Edits to a nanobody against the chaperone NapD

The target was the chaperone NapD from Marinobacterium, possibly a single domain of it: MDERLHIASLIVYLRTRHLAGFRRWVTGFGNLEIAMESPEGKLVLVAELPSHGAINALLEQLQERPGVLNAVLVYHEELDASRCEEPLPQPATATDVVRIAGES

The starting nanobody, numbered sequentially rather than by an antibody scheme, was: QVQLVESGGGLVQAGGSLRLSCAASGRTSSLVVMAWFRQAPGKEREFVAAVLIEGITFYADSVKGRFTISRDNAKNTVFLQMNSLKPEDTAVYYCAAQVRIRRLPYASEYDYWGQGTQVTVSS

The predicted pose of the binder on its target:
């Protein structure tokens, strides 16, 4: 069982007319938070993800969002994510893919 | 352990300028965010500005256009250039740092704090 937790921090540059839609999109994730935003469209996001591949998938999704000018990873930390002595059996599917809470 | 030491505070006339410095020492390799907060008498400590390790900056609305935050990663030092100072800027200014990015405007989410430096802006 891979029990590692990846904490990733990302900077997103966004055209300001898209900010409201972007905030709504972020709320569709259970594992993504806006840590700071500026009126000119700079945002800091923090994500908890299961793998490097999930980080890359999130970056790709961000780059494809309407109004996103750039998205870059600025911090990454890998932790042992075990919360109990024996983690429950994991679903076998797509553990390296960023999960969108609204798309479950 | 990390220690933060501020300098550059003082008394200045309204419209004047000051430059604050904050030197970090100890285990500084992981200071991902460096920031300035300030606290006026009888008020809560409030966010002023932050700079991420890669150089991206954020400012409180009340100081935008007047204050500039910067950092020198080689020296583990953060600066706050304060221009067009107003009496309302009078406060103790604190340097703070995060070892992991969390919400930047929230003082409770910072790992290390300096002792503060007094800035007094006279009318």
């Amino acid at each position: 069982m891979d029990e590692r937790l990846h904490i990733a921090s990302l900077i997103v540059y966004l055209r300001t007319r898209h900010l409201a839609g972007f905030r709504r999109w972020v709320t569709g994730f259970g594992n993504l938070e806006i840590a700071m935003e500026s009126p000119e469209g700079k945002l800091v996001l923090v994500a908890e993800l299961p793998s490097h591949g999930a980080i890359n998938a999130l970056l790709e999704q961000l780059q494809e969002r309407p109004g996103v000018l750039n998205a870059v990873l600025v911090y990454h930390e890998e932790l042992d994510a075990s919360r109990c002595e024996e983690p429950l059996p994991q679903p076998a599917t797509a553990t390296d893919v960023v999960r969108i809470a609204g798309e479950s | 352990q990390v220690q933060l030491v501020e300098s550059g505070g003082g008394l200045v006339q309204a419209g004047g300028s000051l430059r604050l410095s904050c030197a970090a020492s100890g285990r500084t390799s992981s200071l991902v965010v460096m920031a300035w907060f300030r606290q006026a008498p009888g008020k809560e400590r409030e966010f002023v500005a932050a700079v991420l390790i890669e150089g991206i900056t954020f400012y409180a609305d009340s100081v935008k256009g007047r204050f500039t935050i910067s950092r020198d990663n080689a020296k583990n030092t953060v600066f706050l250039q304060m221009n067009s100072l107003k009496p309302e800027d009078t406060a103790v200014y604190y340097c703070a740092a995060q070892v992991r990015i969390r919400r930047l405007p929230y003082a409770s989410e910072y790992d290390y704090w300096g002792q503060g430096t007094q800035v007094t802006v006279s009318s």

All structures and binding outcomes here were computed, and none was measured in an experiment.

The first variant changed arginine 102 to tyrosine in the nanobody's CDR3, where the arginine only grazed the target's Ala35. It was less likely to bind, by the model, and no reliable pose emerged. The arginine's charge or flexibility may have mattered more than its light contact suggested.

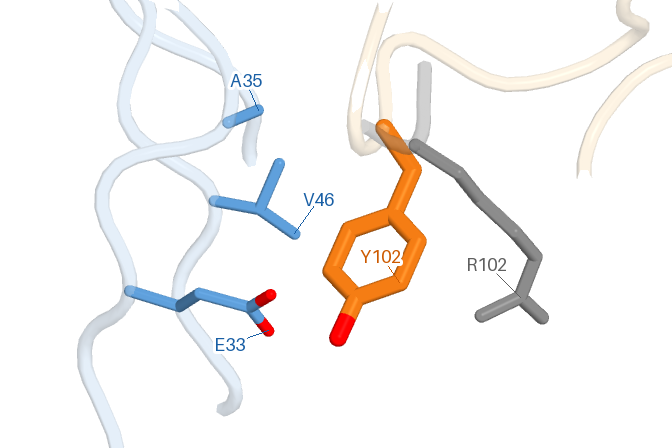
Arginine 102 to tyrosine near target Glu33, Ala35 and Val46, with the old side chain gray, the new one orange and target residues blue. Each close-up shows one of several predicted models, with close polar atoms joined by dashes; a bond that most other predictions lack is treated as absent in the text.

Next came leucine 104 to tyrosine, also in CDR3. The leucine lay against the target's Met36 and made a backbone-to-backbone hydrogen bond with its Ala35. The edit was expected to reduce affinity, and the complex could not be modelled with confidence. A rigid, polar-tipped ring perhaps fitted poorly where the two backbones had to meet.

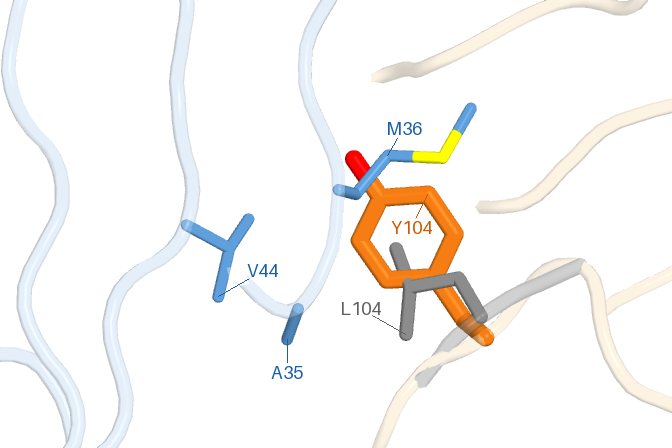
Leucine 104 to tyrosine near target Ala35, Met36 and Val44.

The neighboring edit, proline 105 to aspartate, replaced another residue resting on the target's Met36. It was computed to be favorable, and this variant became the working design. Asp105 kept the contact in a shifted pose, although the binder's Arg103 lost its salt bridge to the target's Glu33. Removing proline's ring may have let the loop settle more comfortably.

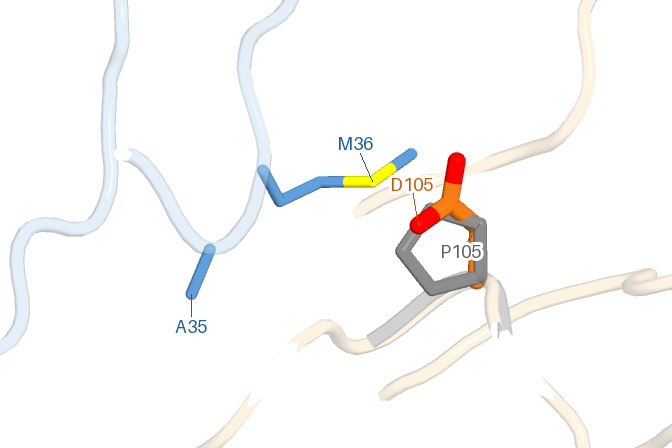
Proline 105 to aspartate beside target Ala35 and Met36.

Arginine 102 to isoleucine revisited the glancing contact with the target's Ala35. This variant was far less likely to bind, by the model, and had no dependable pose. With both an aromatic and a branched aliphatic replacement faring worse, the position appeared to prefer a long, charged side chain.

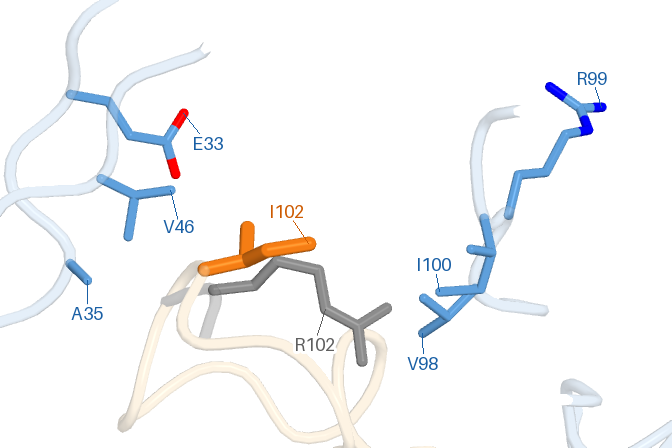
Arginine 102 to isoleucine, with target residues including Glu33, Ala35 and Val46.

Leucine 104 to methionine altered the residue that paired with the backbone of the target's Ala35 and touched its Met36. The edit was expected to enhance affinity and was carried forward. Met104 preserved both interactions and also reached the target's Val44, as did the binder's Ile101 after the pose adjusted. An unbranched, flexible side chain probably followed this hydrophobic surface better than leucine or tyrosine could.

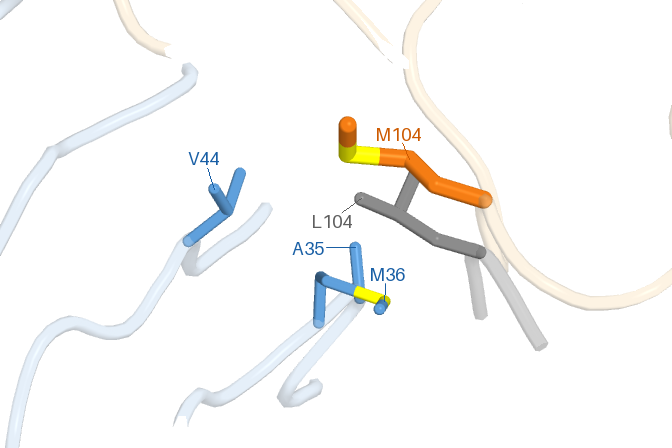
Leucine 104 to methionine with target Ala35, Met36 and Val44.

Two CDR3 edits then came together, valine 99 to tryptophan and isoleucine 101 to histidine. The valine brushed the target's Tyr75, while the isoleucine sat against its Ser9, Val44 and Val46. The pair was computed to be strongly unfavorable, leaving no credible pose. Either the bulk of tryptophan or a polar histidine against the valines could have been responsible.

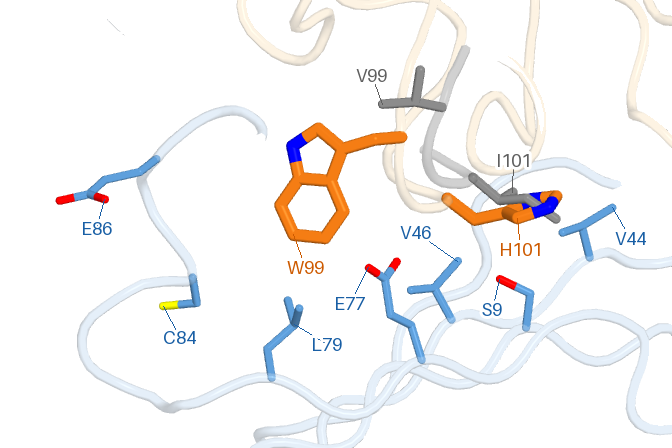
Valine 99 to tryptophan and isoleucine 101 to histidine, with target residues including Ser9, Val44 and Val46.

Another variant combined valine 32 to leucine in CDR1 with isoleucine 53 to glutamate in CDR2. Val32 touched the target's Tyr75, whereas Ile53 had no lasting contact. The model made this variant more likely to bind, and it became the working design. The pose moved, Leu32 stayed on Tyr75, Glu53 made no steady contact, and the binder's Ile101 left the target's Val44. Leucine may have covered the aromatic ring better, but neither edit was tried alone.

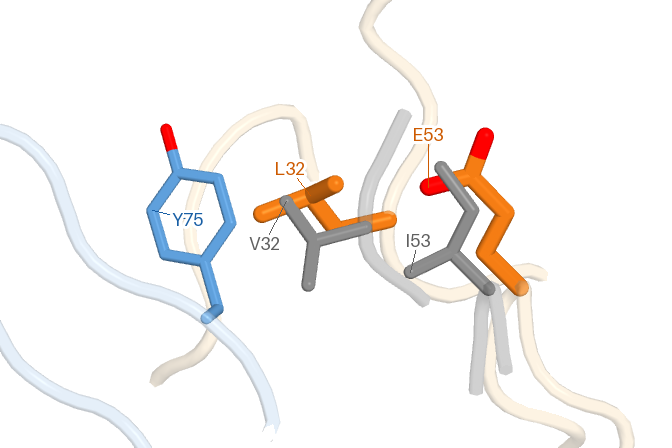
Valine 32 to leucine and isoleucine 53 to glutamate, with target Tyr75.

Leucine 32 to aspartate then changed the side chain lying on the target's Tyr75. A large reduction in affinity was expected, and no pose could be trusted. Valine and leucine both offered the ring a nonpolar surface, while a short carboxylate would probably have had to shed water there with little in return.

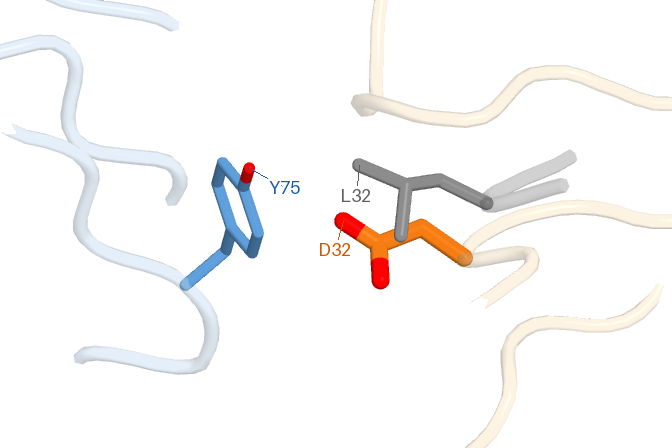
Leucine 32 to aspartate beside target Tyr75.

Aspartate 111 to tyrosine concerned a CDR3 residue with no stable contact to the target. The result was computed to be highly unfavorable. Tyr111 found no steady partner either, and the pose shifted. The contacts did not explain the loss, though the aspartate may have helped shape the loop.

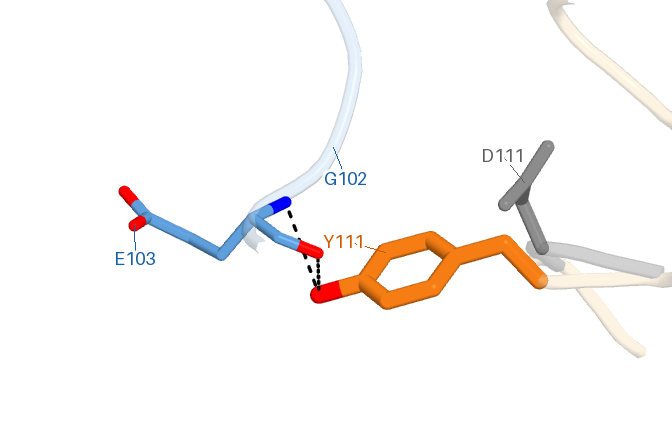
Aspartate 111 to tyrosine, with target Gly102 and Glu103.

Glutamate 109 to lysine reversed a CDR3 charge at a position that also lacked a steady contact. Expected affinity was about the same, so the working design was kept. Lys109 did not engage the target, although the binder's Glu54 gained contact with target Val74, and its Ile101 with target Val44. The charge here seemed to matter little.

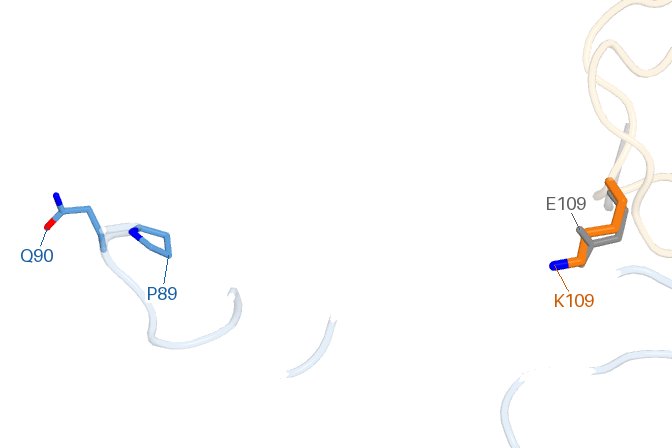
Glutamate 109 to lysine, with target Pro89 and Gln90.

Next door, serine 108 to aspartate added a charge where the serine had no regular target partner. The variant was about as likely to bind, by the model, and was not adopted. Asp108 made no steady contact, while a shift in pose brought the binder's Glu54 against the target's Val74. This position probably lay outside the surface that mattered.

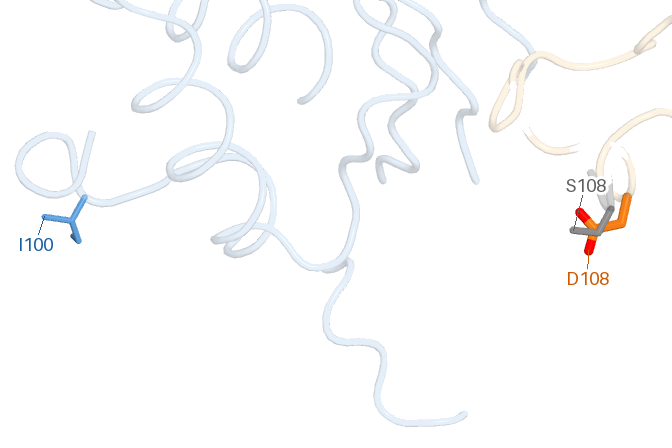
Serine 108 to aspartate, with target Ile100.

The following variant joined glutamate 54 to glutamine in CDR2 with valine 99 to threonine and tyrosine 106 to threonine in CDR3. In the working design, Glu54 only skimmed the target's Val74, and the other two had no persistent contact. Together the edits were expected to enhance affinity, and all were carried forward. In the shifted pose, Gln54 hydrogen-bonded to the backbone of Val74 and the binder's Leu52 met the target's Val44, while neither threonine engaged the target. Unlike a carboxylate, an amide can donate a hydrogen bond, which offered a plausible reason, although its share of the gain was not isolated.

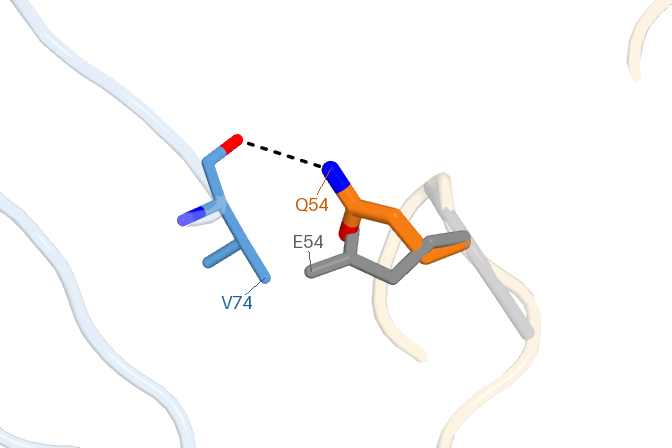
Glutamate 54 to glutamine beside target Val74.

Aspartate 111 to histidine returned to a residue with no consistent hold on the target. It was computed to be unfavorable. His111 made no steady contact, but the interface rearranged. The binder's Lys64 reached target Pro39, its Arg100 moved from target Ile7 to Tyr75, and its Ile101 backbone hydrogen-bonded to target Ser9. Meanwhile, the binder's Leu52 left target Val44 and its Gln54 lost the bond to target Val74. Like the tyrosine result, this suggested that Asp111 supported the pose indirectly.

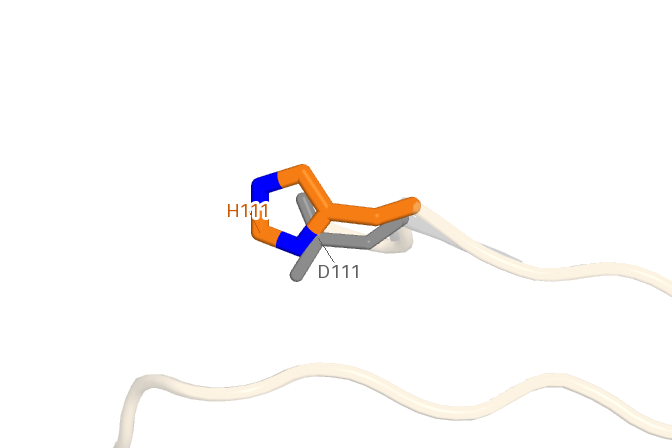
Aspartate 111 to histidine, with no target residue close enough to be drawn.

Isoleucine 101 to phenylalanine enlarged a side chain that by then rested on the target's Val46. The model rated this variant less likely to bind. Phe101 touched the target's Ser9, Val44 and Tyr75 instead, and the binder's Leu52 lost its contact with Val44. The ring may have crowded its neighbors, so that a wider reach gave a poorer fit.

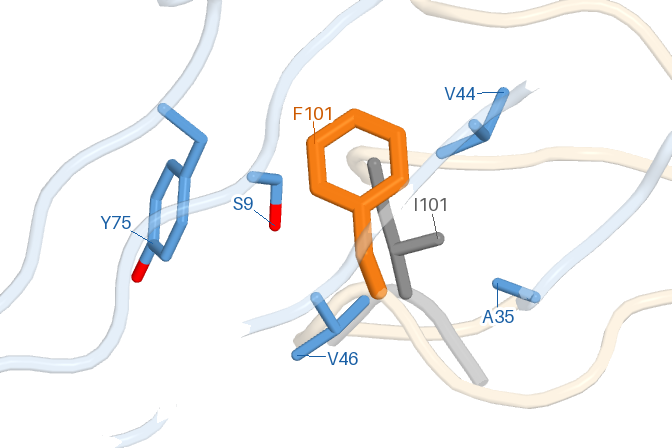
Isoleucine 101 to phenylalanine among target Ser9, Ala35, Val44, Val46 and Tyr75.

Phenylalanine 58 to methionine changed a CDR2 residue nestled among the target's Met36, Glu37, Ser38, Lys42 and Val44. Affinity was expected to fall sharply, and the model found no convincing pose. Since methionine is also hydrophobic, the site apparently needed the broad, flat shape of the ring.

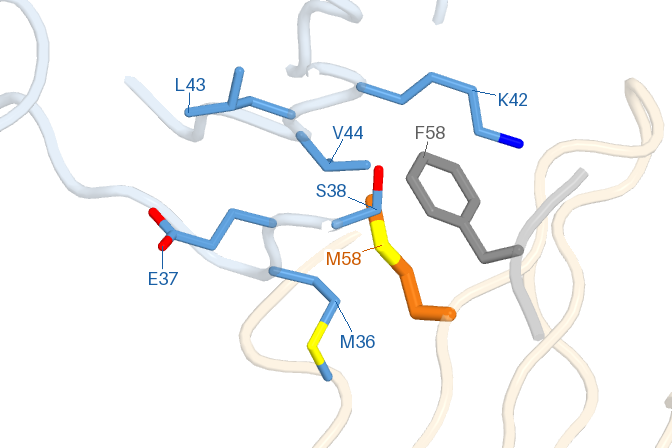
Phenylalanine 58 to methionine, with target residues including Met36, Ser38, Lys42 and Val44.

Serine 30 to aspartate, leucine 52 to arginine and phenylalanine 58 to serine were then made together. Ser30, in CDR1, had no steady contact, Leu52 touched the target's Val44, and Phe58 occupied the site between its Met36 and Lys42. This combination was computed to be very unfavorable and yielded no reliable complex. Losing the ring might have been enough, but placing a charge against Val44 could also have contributed.

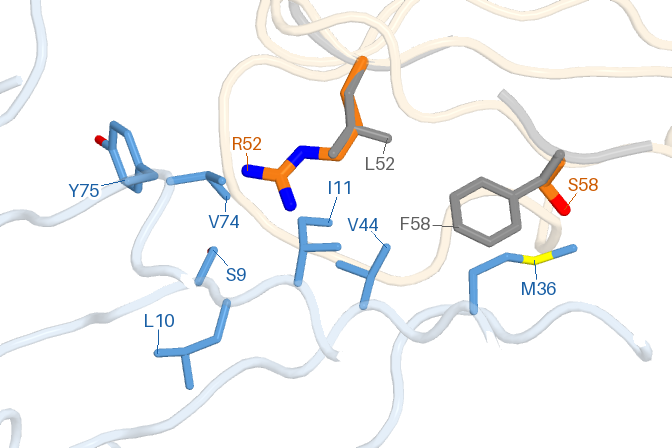
Leucine 52 to arginine and phenylalanine 58 to serine, with target residues including Ile11, Met36 and Val44.

Methionine 104 to leucine and aspartate 105 to proline restored two starting residues. Met104 and Asp105 both touched the target's Met36, and Met104 also contacted its Val44 and the backbone of its Ala35. The variant was much less likely to bind, by the model. Leu104 and Pro105 retained only Met36. In the altered pose, the binder's Leu52, Gln54 and Lys64 lost their links to target Val44, Val74 and Glu40, respectively. New contacts from the binder's Lys64, Arg100 and Ile101 to target Pro39, Tyr75 and Ser9 evidently did not compensate. The result agreed with the separate predicted gains from methionine and aspartate.

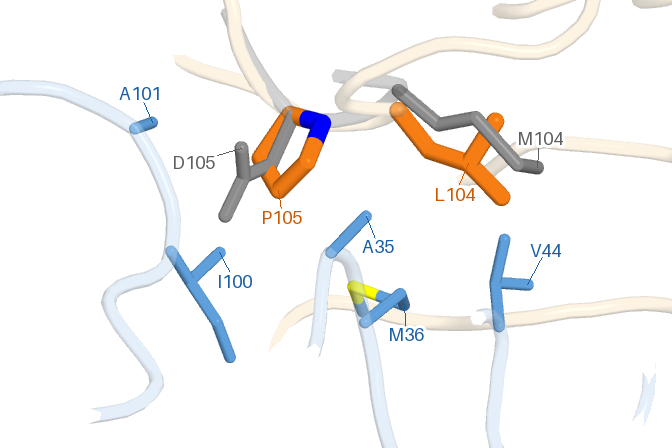
Methionine 104 to leucine and aspartate 105 to proline, with target residues including Ala35, Met36 and Val44.

A further variant carried leucine 52 to isoleucine, phenylalanine 58 to arginine and aspartate 105 to threonine. On the target, Leu52 had touched Val44, Phe58 the site around Met36 and Lys42, and Asp105 Met36. The edits were expected to reduce affinity greatly, and the pose was left uncertain. Arginine in place of the ring, close to the target's positive Lys42, was a likely cause, though the other edits could not be excluded.

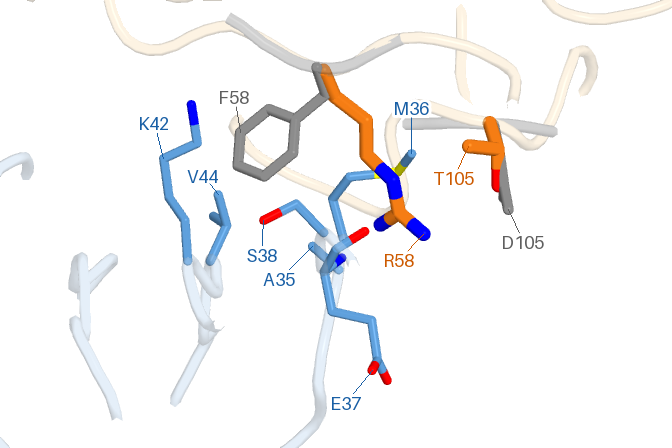
Phenylalanine 58 to arginine and aspartate 105 to threonine, with target residues including Met36, Lys42 and Val44.

Phenylalanine 58 to asparagine was paired with methionine 104 to isoleucine. Both old residues touched the target's Met36 and Val44, with Phe58 extending to its Glu37, Ser38 and Lys42, and Met104 bonding to the backbone of its Ala35. The outcome was computed to be strongly unfavorable. The nanobody took a different pose, in which Asn58 and Ile104 touched only Met36. A small polar residue and a shorter, branched one probably could not cover the same surface, although their effects were not separable.

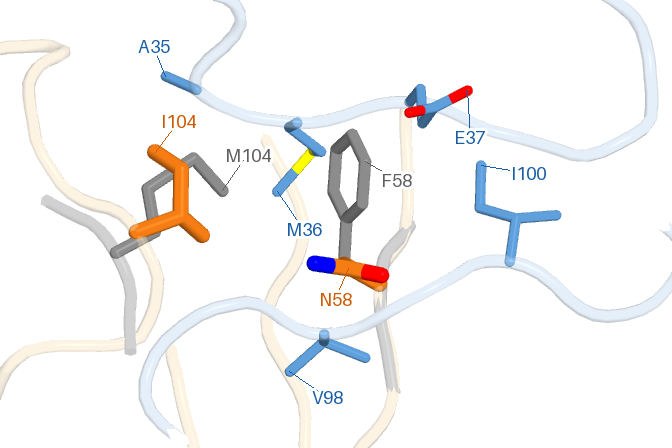
Phenylalanine 58 to asparagine and methionine 104 to isoleucine, with target residues including Ala35, Met36 and Glu37.

The best design overall was the working design with Leu32, Glu53, Gln54, Thr99, Met104, Asp105 and Thr106. By the model, it was far more likely to bind than the starting nanobody, and its interface was predicted with confidence.

Its sequence was: QVQLVESGGGLVQAGGSLRLSCAASGRTSSLLVMAWFRQAPGKEREFVAAVLEQGITFYADSVKGRFTISRDNAKNTVFLQMNSLKPEDTAVYYCAAQTRIRRMDTASEYDYWGQGTQVTVSS

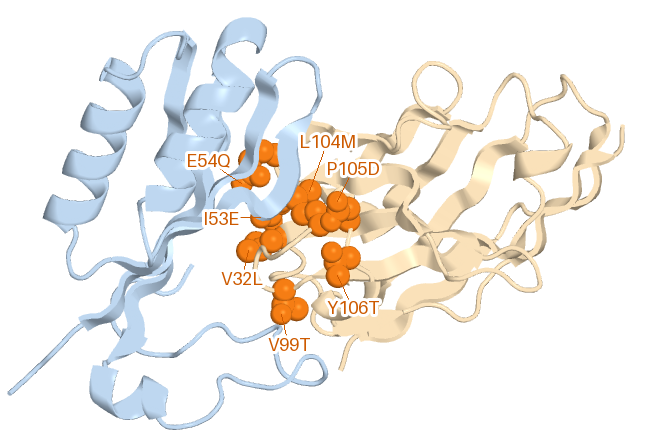
The final complex, with the target pale blue, the binder pale orange and side chains that differ from the start as orange spheres.

The predictions favored a binder that covered the hydrophobic strand surface around the target's Met36 and Val44. The binder's Phe58 appeared central, since every variant lacking its ring fared far worse, with Phe47 and Leu52 packing on the same surface. Flexible methionine suited binder position 104, where it reached Val44 and kept the backbone bond to target Ala35, and aspartate was preferred to proline at 105. Moderate aliphatic side chains suited the adjoining patches, with the binder's Leu32 on target Tyr75, Ile101 on target Val46 and Ile56 on target Ile11.

Polar contacts completed the modelled interface. The binder's Gln54 bonded to the backbone of target Val74 and the backbone of its Thr57 to target Lys42, while its Lys64 and Arg100 formed salt bridges with target Glu40 and Glu77, though none was tested by an edit of its own. The predictions tolerated charge changes at binder positions 108 and 109, but favored keeping Arg102 and Asp111 despite their scant contact. They argued against a negative charge at 32, aromatic rings at 101 or 104, and giving up the phenylalanine at 58.